# Fitting a nanobody to the acidic and oily helices of an anti-sigma factor

A surface that mixes carboxylates with exposed hydrophobic side chains asks two things of a binder: cover the oily patches, and leave the charges with either water or a polar partner. That was the problem on the helices of a putative anti-sigma regulatory factor, a serine/threonine protein kinase from Caldicellulosiruptor. All structures and binding effects here were computed, and none was tested experimentally.

The target sequence, possibly one domain of the protein: MDQIMLTIPPKAEYIMVVRLTLSGIAARAGFDFETIEDLKMAISEVFNLFEIEKLKREVFLEFNVTDAYLDIKIFVPDGEMVDNEFAKMILQTLIDEAEFERTEEGHRVKIKKFHRGV

The starting nanobody: QVQLVESGGGLVQAGDSLRLSCAASGLYGGNYIMGWFRQAPGREREFVASIGSSGRIIYGTDSVKGRFAISRDNAKNTMYLQMNSLKPEDTAVYYCAAGAEDPDVPRDEYWGQGTQVTVSS

The predicted pose of the binder on its target:
Amino acid sequence: MDQIMLTIPPKAEYIMVVRLTLSGIAARAGFDFETIEDLKMAISEVFNLFEIEKLKREVFLEFNVTDAYLDIKIFVPDGEMVDNEFAKMILQTLIDEAEFERTEEGHRVKIKKFHRGV
Amino acid sequence: QVQLVESGGGLVQAGDSLRLSCAASGLYGGNYIMGWFRQAPGREREFVASIGSSGRIIYGTDSVKGRFAISRDNAKNTMYLQMNSLKPEDTAVYYCAAGAEDPDVPRDEYWGQGTQVTVSS
């Protein structure tokens, strides 16, 4: 299992850096083009849920790569998750597992995409 | 000023087909994801299908996959949902929705008023 960690300032311009990082990781892990596009859209939908420009603290990402899956853990230490039904439904359809957790320290989002076996 | 108008709903019998249309105006630039949602009385709104600006299609559940087909006519600025082999459980208000495909900012969402589809047994 390979682990890659990324910390970004709470600015929308760094969402593109996240998407590029994700693309590189997923391509190296052997995901096809259409799956990589799904993952890029899914990560953007996660950031839409948190209104990144209103945050005051950095956002932390952890990419975990195995032969079976790619998972992405996102920690948003401040801010509120907006009620965006369109974004949540699209996210839940694009990836295999999504979990949202509110803690005293902030919000944790976990998304996972499995390799399709062939 | 974006406006989405659904049409093509109605009362049909189980096994029938129906084609929903969503006519869009004010969607400048052509880089929008468009989709269909549905809501039956007393149930949560359910994602049915979406189509991105590249023509990428996503279906919400296996129960609609293979029976429903989403498409887009760029010349008419219209999205369609072809619904085949309709079942009573497909009874719902069907909503058209659209949002910009801008990955770097929160997207604005637009919703139509909905069109009723009723499938009798």

Numbering runs sequentially along each chain, with no antibody scheme. Mutated residues always belong to the binder, and the residues they touch belong to the target.

In the starting model, the nanobody's framework lay against target Glu85, Phe86, Met89, Ile90 and Thr93. Its CDR2 loop reached Asp38 and Leu94, while CDR3 stretched from Phe86 to Arg19.

## CDR3 and the residues around target Phe86

The first variant changed CDR3 glycine 99 to asparagine, proline 103 to leucine and aspartate 104 to lysine. Gly99 had no steady contact, Pro103 lay against Arg19 with a backbone hydrogen bond to Ser44, and Asp104 grazed Ala12, Ile15 and Met16. It ranked better and became the best design so far. In a shifted pose, Asn99 hydrogen-bonded to Asn84 and touched Phe86, Leu103 settled against Ile15, Ser44 and Asn48, and Lys104 brushed Ala12. Both the polar and the hydrophobic additions may have helped.

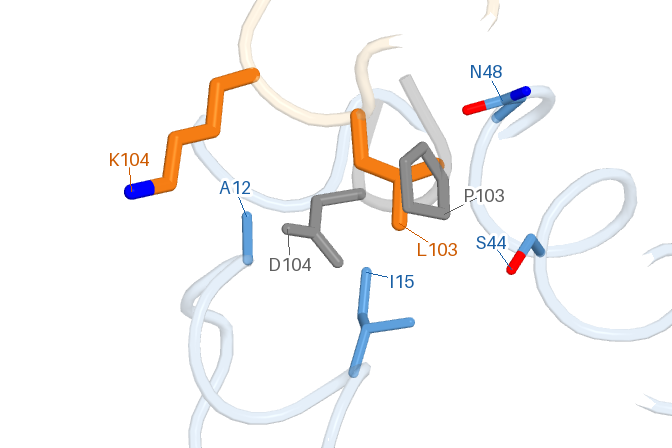
Proline 103 to leucine and aspartate 104 to lysine near target Ala12, Ile15, Ser44 and Asn48, with the old binder laid onto the new pose (old side chains gray, new orange, target blue). Only one of the repeated predictions is pictured each time, with dashes for its possible hydrogen bonds; some don't hold up in repeat predictions, and the text doesn't count them.

Next came glycine 35 to glutamine in CDR1, with alanine 97 to threonine and alanine 100 to serine in CDR3. Gly35 skimmed Phe86, Ala97 rested on it, and Ala100 lightly touched Asn48. The predicted effect was strongly negative, and no reliable complex emerged. Larger side chains at 35 and 97 may have crowded the target's ring.

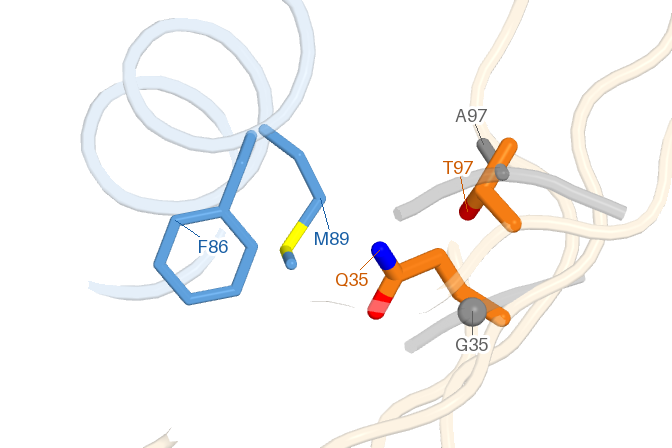
Glycine 35 to glutamine and alanine 97 to threonine, with target Phe86 and Met89.

Another variant combined isoleucine 33 to tyrosine in CDR1, arginine 56 to proline in CDR2 and leucine 103 to glutamate. Ile33 touched Phe86, Arg56 lay along Glu37 and formed a salt bridge with Asp38, and Leu103 covered Ile15, Ser44 and Asn48. This ranked worse. Tyr33 added Met41, but Pro56 only grazed Met41 and Glu103 kept just Ile15. Losing a charge pair and setting a carboxylate against a hydrophobic residue were both plausible costs.

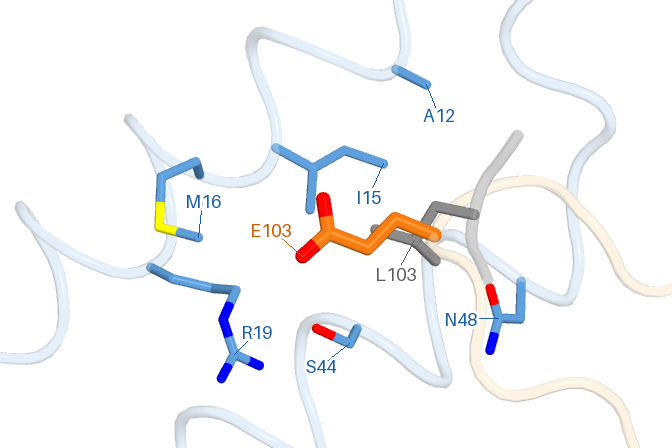
Leucine 103 to glutamate, with target Ile15, Ser44 and Asn48.

Alanine 97 to tyrosine, at the Phe86 contact, was paired with aspartate 108 to serine, at a position with no steady partner. The pair was computed to be highly unfavorable. No dependable pose was found, perhaps because a phenol ring could not fit where a methyl group had been.

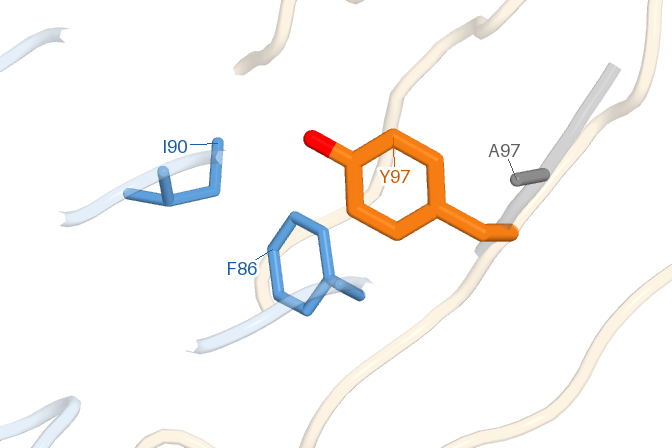
Alanine 97 to tyrosine, with target Phe86 and Ile90.

## The surface from target Met41 to Asn84

Three CDR3 mutations followed: alanine 100 to threonine, arginine 107 to proline and aspartate 108 to valine. Ala100 brushed Asn48, Arg107 hydrogen-bonded to it, and Asp108 had no lasting contact. The predicted effect was positive, and all three were kept. Pro107 nestled against Asn48, Glu51 and Val82, while Thr100 and Val108 only grazed Asn48 and Asn84, respectively. Binder Arg56 also gained a hydrogen bond to the Glu37 backbone. A compact residue may have suited 107, and removing an aspartate may have eased repulsion from the acidic surface.

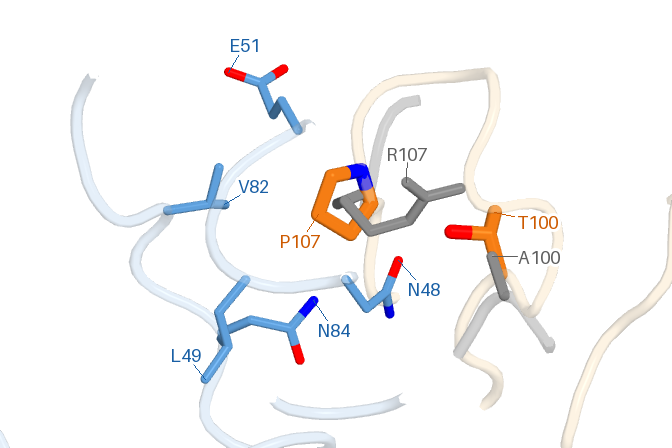
Arginine 107 to proline and alanine 100 to threonine, with target Asn48, Glu51 and Val82.

Isoleucine 33 to leucine and proline 106 to alanine altered contacts with Phe86 and Glu51, respectively. The ranking was essentially unchanged, so neither was adopted. Leu33 reached Met41 as well as Phe86, but Ala106 nearly lost Glu51 and binder Arg56 gave up its bond to Glu37. Gains and losses may have canceled.

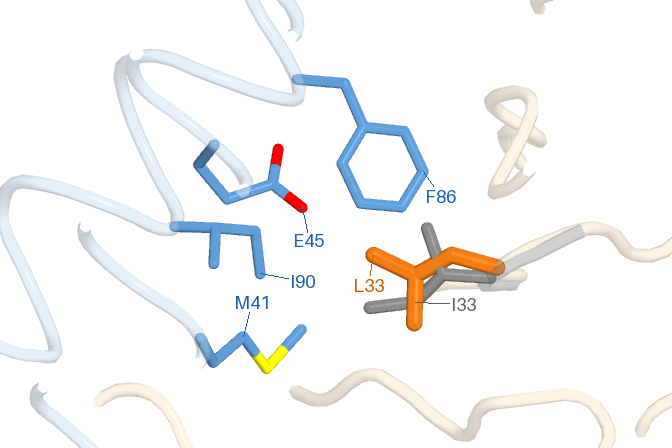
Isoleucine 33 to leucine, with target Met41 and Phe86.

Glycine 52 to tyrosine in CDR2 came with glutamate 109 to aspartate in CDR3. Gly52 had no steady partner, while Glu109 touched Asn84 and Glu85 and hydrogen-bonded to the backbone of Glu85 and Phe86. The variant ranked better and took over as the best design so far. Tyr52 lay on Met41 and hydrogen-bonded to Glu45, and Asp109 preserved both backbone bonds while touching Asn84 and Phe86. Binder Pro107 also gained a backbone hydrogen bond to Asn84. Covering the methionine and holding the carboxylate on a shorter side chain could each have contributed.

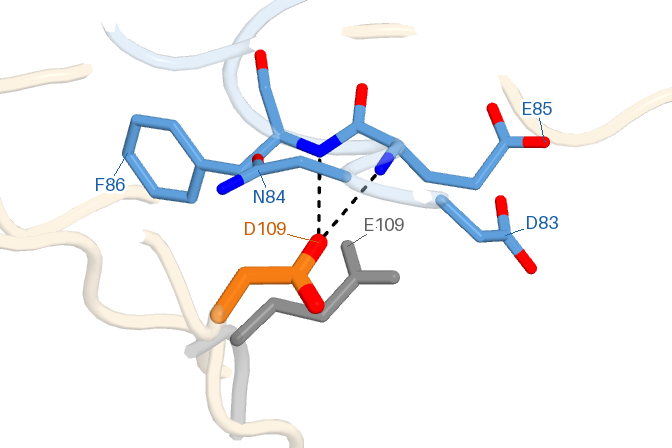
Glutamate 109 to aspartate, with target Asn84, Glu85 and Phe86.

The next variant carried alanine 97 to tyrosine, leucine 103 to methionine and valine 108 to isoleucine. Ala97 sat on Phe86, Leu103 now met Ile15, Phe47 and Asn48, and Val108 skimmed Asn84. It ranked far worse. The pose moved, leaving Tyr97 on Ile90, Met103 at Arg19 and Leu20, and Ile108 just reaching Asn48. Binder Ile33 lost Phe86, consistent with bulk at 97 pushing the nanobody off that ring.

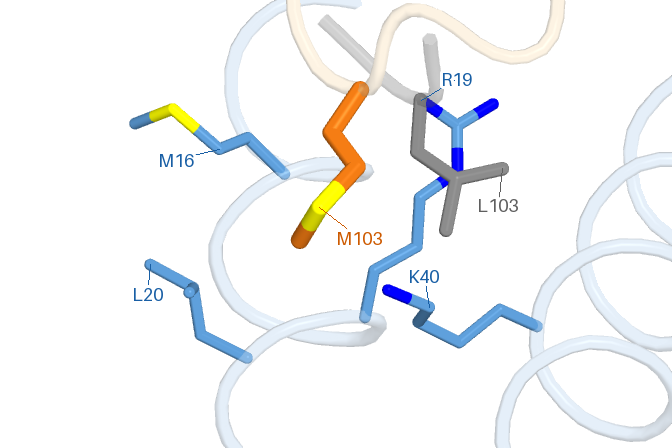
Leucine 103 to methionine near target Arg19 and Leu20, with the old binder laid onto the new pose.

Glycine 35 to proline was tried with proline 107 to threonine. Gly35 lay at the edge of Phe86, while Pro107 touched Asn48, Glu51 and Val82 and bonded to Asn84 through its backbone. The predicted effect was sharply negative, with no trustworthy pose. Proline might have disturbed the strand at 35 or crowded Phe86, though the threonine could share the blame.

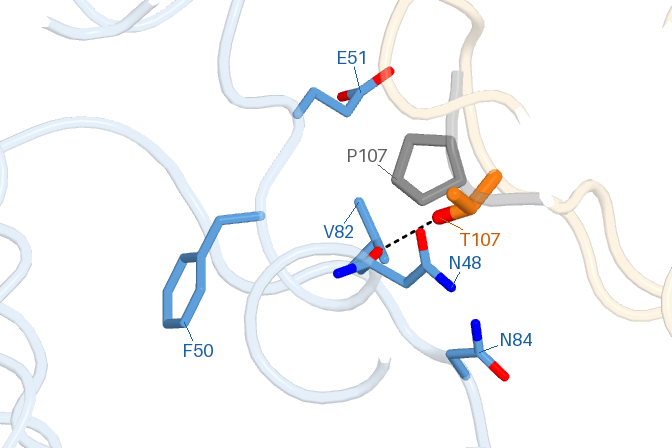
Proline 107 to threonine, with target Asn48, Glu51, Val82 and Asn84.

Tyrosine 52 to glutamate and asparagine 99 to valine replaced two hydrogen-bonding residues. Tyr52 touched Met41 and bonded to Glu45, and Asn99 touched Phe86 and bonded to Asn84. The combination was computed to be unfavorable. Glu52 and Val99 stayed on Met41 and Phe86, but both hydrogen bonds vanished. Valine has no polar side chain to offer Asn84, and the new glutamate probably repelled Glu45.

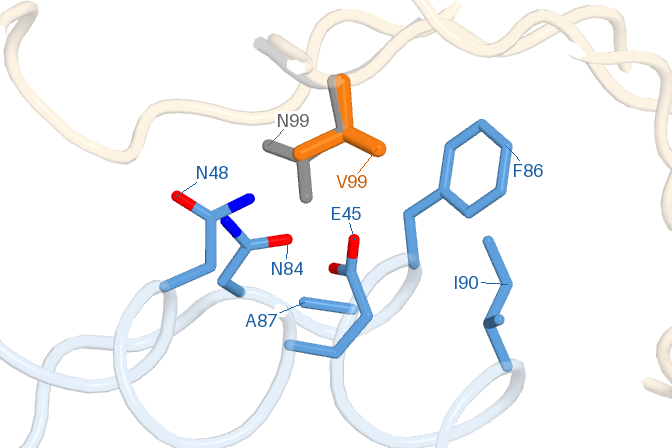
Asparagine 99 to valine, with target Asn84 and Phe86.

Isoleucine 33 to alanine and proline 107 to serine shrank the residue on Phe86 and opened the ring beside Asn48, Glu51, Val82 and Asn84. This variant ranked better, and both mutations were carried forward. Ala33 still touched Phe86. Ser107 hydrogen-bonded to the side chain and backbone of Asn48, to Asn84 and, through its own backbone, to Glu51. Serine supplies a hydroxyl and a backbone NH that proline lacks, a likely benefit, although the alanine's share was not separated.

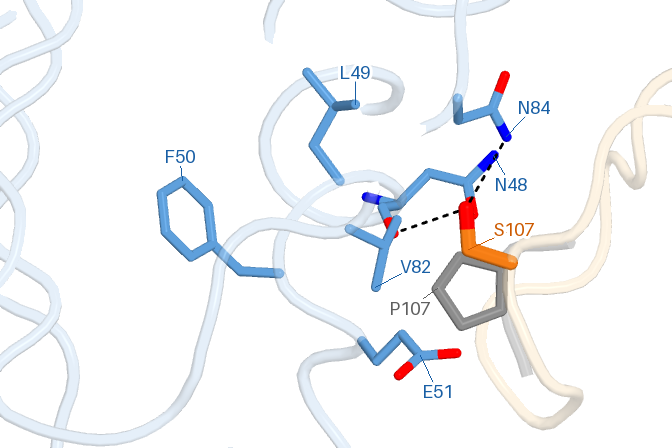
Proline 107 to serine, with target Asn48, Glu51 and Asn84.

## CDR2 and the polar contacts of CDR3

Arginine 56 to tyrosine, asparagine 99 to glycine and serine 107 to glycine were made together. Arg56 paired with Asp38 and lay on Glu37 and Met41, Asn99 met Asn84 and Phe86, and Ser107 linked Asn48, Glu51 and Asn84. The result was computed to be very unfavorable, and the model could not place the binder with confidence. The replacements could supply neither the salt bridge nor the CDR3 side-chain hydrogen bonds, and the glycines may also have loosened the loop.

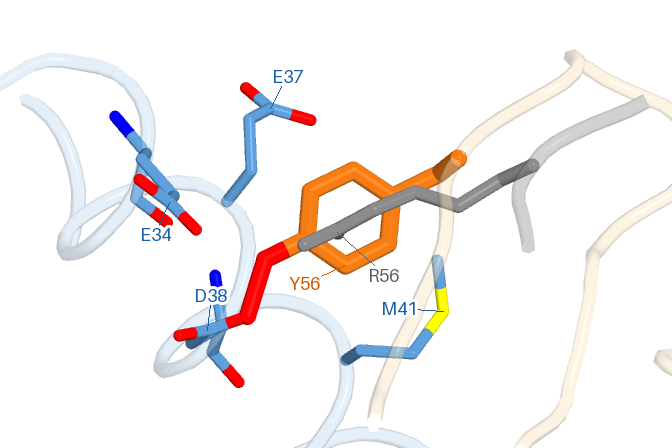
Arginine 56 to tyrosine, with target Glu37, Asp38 and Met41.

Then came alanine 33 to serine, tyrosine 52 to lysine and tyrosine 59 to tryptophan. Ala33 touched Phe86, Tyr52 by now contacted only Met41, and Tyr59 grazed Thr93. The predicted effect was neutral, and the best design so far stayed in place. Each new residue kept its predecessor's contact. Elsewhere, binder Asn99 gained a hydrogen bond to Glu45 and binder Thr100 lost one to Asn48. Lysine's long aliphatic stem apparently could stand in for a ring on Met41.

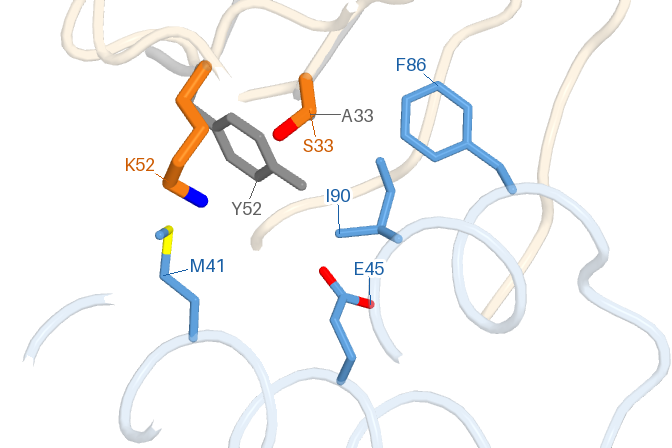
Tyrosine 52 to lysine and alanine 33 to serine, with target Met41, Glu45 and Phe86.

## The target's Ile15 patch and the Met41 helix

Leucine 103 to proline was coupled with valine 108 to tyrosine. Leu103 covered Ala12, Ile15, Phe47 and Asn48, whereas Val108 only brushed Asn84. The variant ranked worse. Pro103 made only glancing contacts and Tyr108 gained nothing, while binder Ser107 lost Glu51 and its bond to the Asn48 side chain. Proline probably filled the patch poorly and may have reshaped the loop.

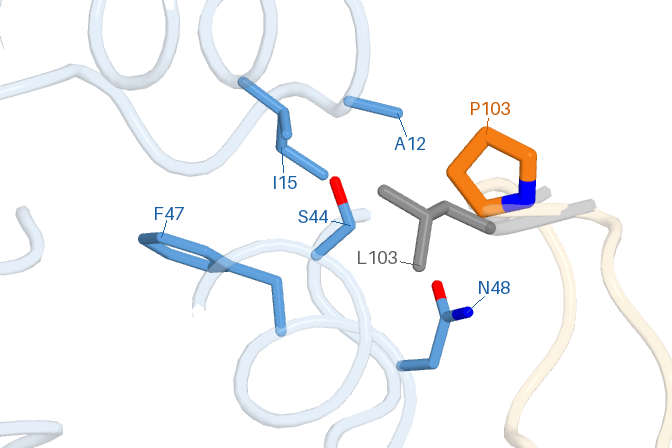
Leucine 103 to proline, with target Ala12, Ile15, Phe47 and Asn48.

Another set comprised tyrosine 52 to phenylalanine, alanine 97 to valine and threonine 100 to glutamate. Tyr52 lay on Met41, Ala97 lay on Phe86, and the Thr100 backbone hydrogen-bonded to Asn48. The predicted effect was negative. Phe52 added Ile90 and Val97 kept Phe86, but Glu100 hardly reached Asn48, and binder Trp111 lost Phe86. Crowding at 97, the lost hydrogen bond or the extra negative charge could each have been responsible.

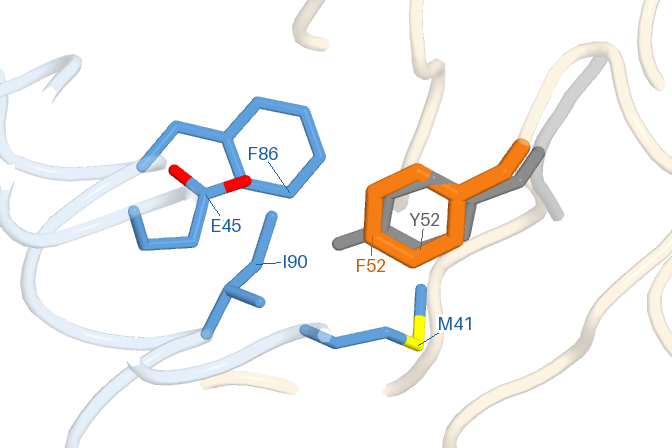
Tyrosine 52 to phenylalanine, with target Met41, Glu45 and Ile90.

Glycine 35 to lysine, isoleucine 58 to valine and leucine 103 to tyrosine spanned all three CDRs. Gly35 bordered Phe86, Ile58 touched Met41 and Leu94, and Leu103 occupied the Ile15 patch. This ranked much worse and yielded no reliable pose. Every replacement of Gly35 had come with that outcome, suggesting little room there, although none was tested alone.

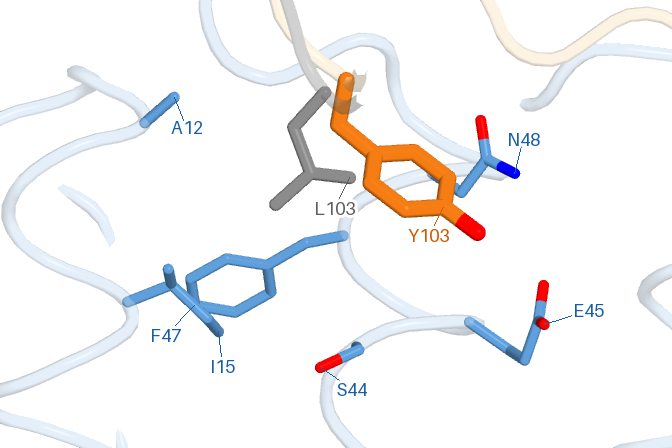
Leucine 103 to tyrosine near target Ile15, Phe47 and Asn48, with the variant laid onto the earlier design's pose.

Arginine 56 to proline was combined with leucine 103 to threonine, changing the partner of Asp38 and the residue over Ala12, Ile15, Phe47 and Asn48. The pair was computed to be unfavorable. Pro56 merely skimmed Met41, and Thr103 retained only Ile15. Both side chains seemed too short to do their predecessors' jobs.

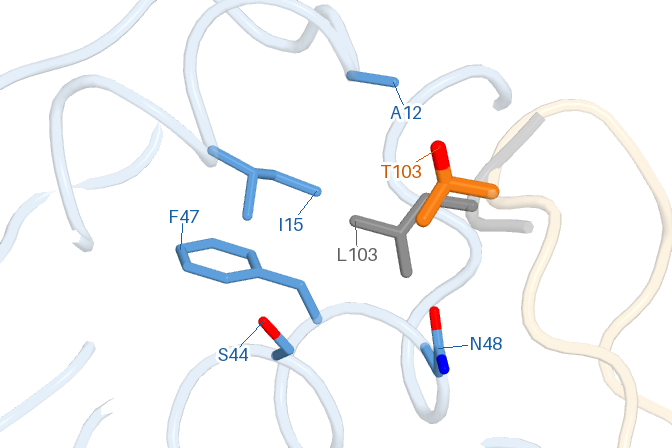
Leucine 103 to threonine, with target Ala12, Ile15, Phe47 and Asn48.

Arginine 56 to valine and serine 107 to threonine addressed the Asp38 salt bridge and the hydrogen bonds to Asn48, Glu51 and Asn84. The variant ranked worse. Val56 touched only Met41. Thr107 gained Val82 and kept the bonds to Glu51 and the Asn48 backbone, but lost those to the Asn48 side chain and Asn84. Its methyl group may have misaligned the hydroxyl, adding to the likely cost of the missing salt bridge.

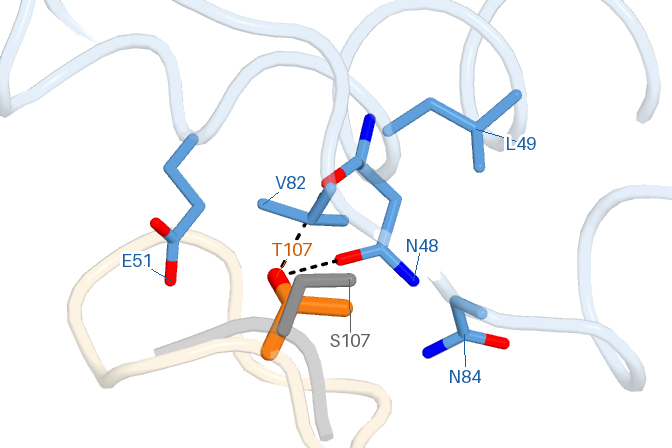
Serine 107 to threonine, with target Asn48, Glu51, Val82 and Asn84.

## What this target wants from a binder

The best design overall was the variant that introduced Ala33 and Ser107 while retaining Tyr52, Asn99, Thr100, Leu103, Lys104, Val108 and Asp109. It ranked far better than the start, with a confidently modeled interface.

Its sequence: QVQLVESGGGLVQAGDSLRLSCAASGLYGGNYAMGWFRQAPGREREFVASIYSSGRIIYGTDSVKGRFAISRDNAKNTMYLQMNSLKPEDTAVYYCAANTEDLKVPSVDYWGQGTQVTVSS

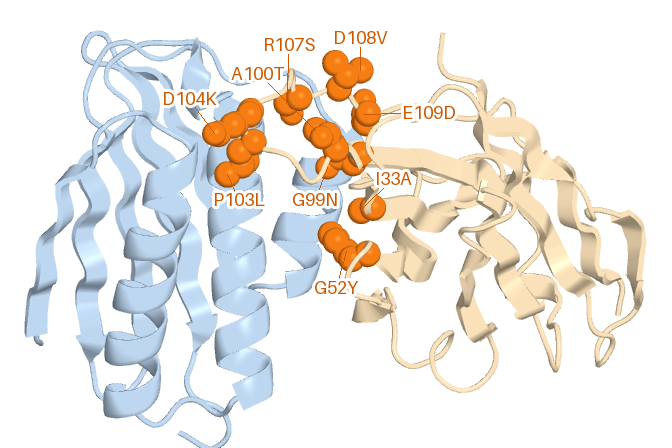
The final complex, with the target pale blue, the binder pale orange and side chains that differ from the start shown as orange spheres.

Because mutations came in groups, individual preferences remain inferences. Around target Phe86, the predictions favored small binder residues, Gly35 and Ala97, with more latitude at 33. The unchanged framework completed that region: binder Phe37 and Trp111 lay on Phe86, binder Phe47 lay on Ile90 and Thr93, and binder Arg45 paired with Glu85.

They also favored leucine at 103 for the target's Ile15 patch, and arginine at 56 for target Asp38. Binder Ile58 and Tyr52 covered Met41, with lysine apparently tolerated at 52. Along the target's Asn48, Asn84 and the backbone of Glu85 and Phe86, short hydrogen-bonding residues were preferred: Asn99, Ser107 and Asp109, with Thr100 contributing through its backbone.

The models argued against added bulk at 35 or 97, new glutamates at 52, 100 or 103, and any replacement that gave up the Asp38 salt bridge or the hydrogen bonds to the target's asparagines.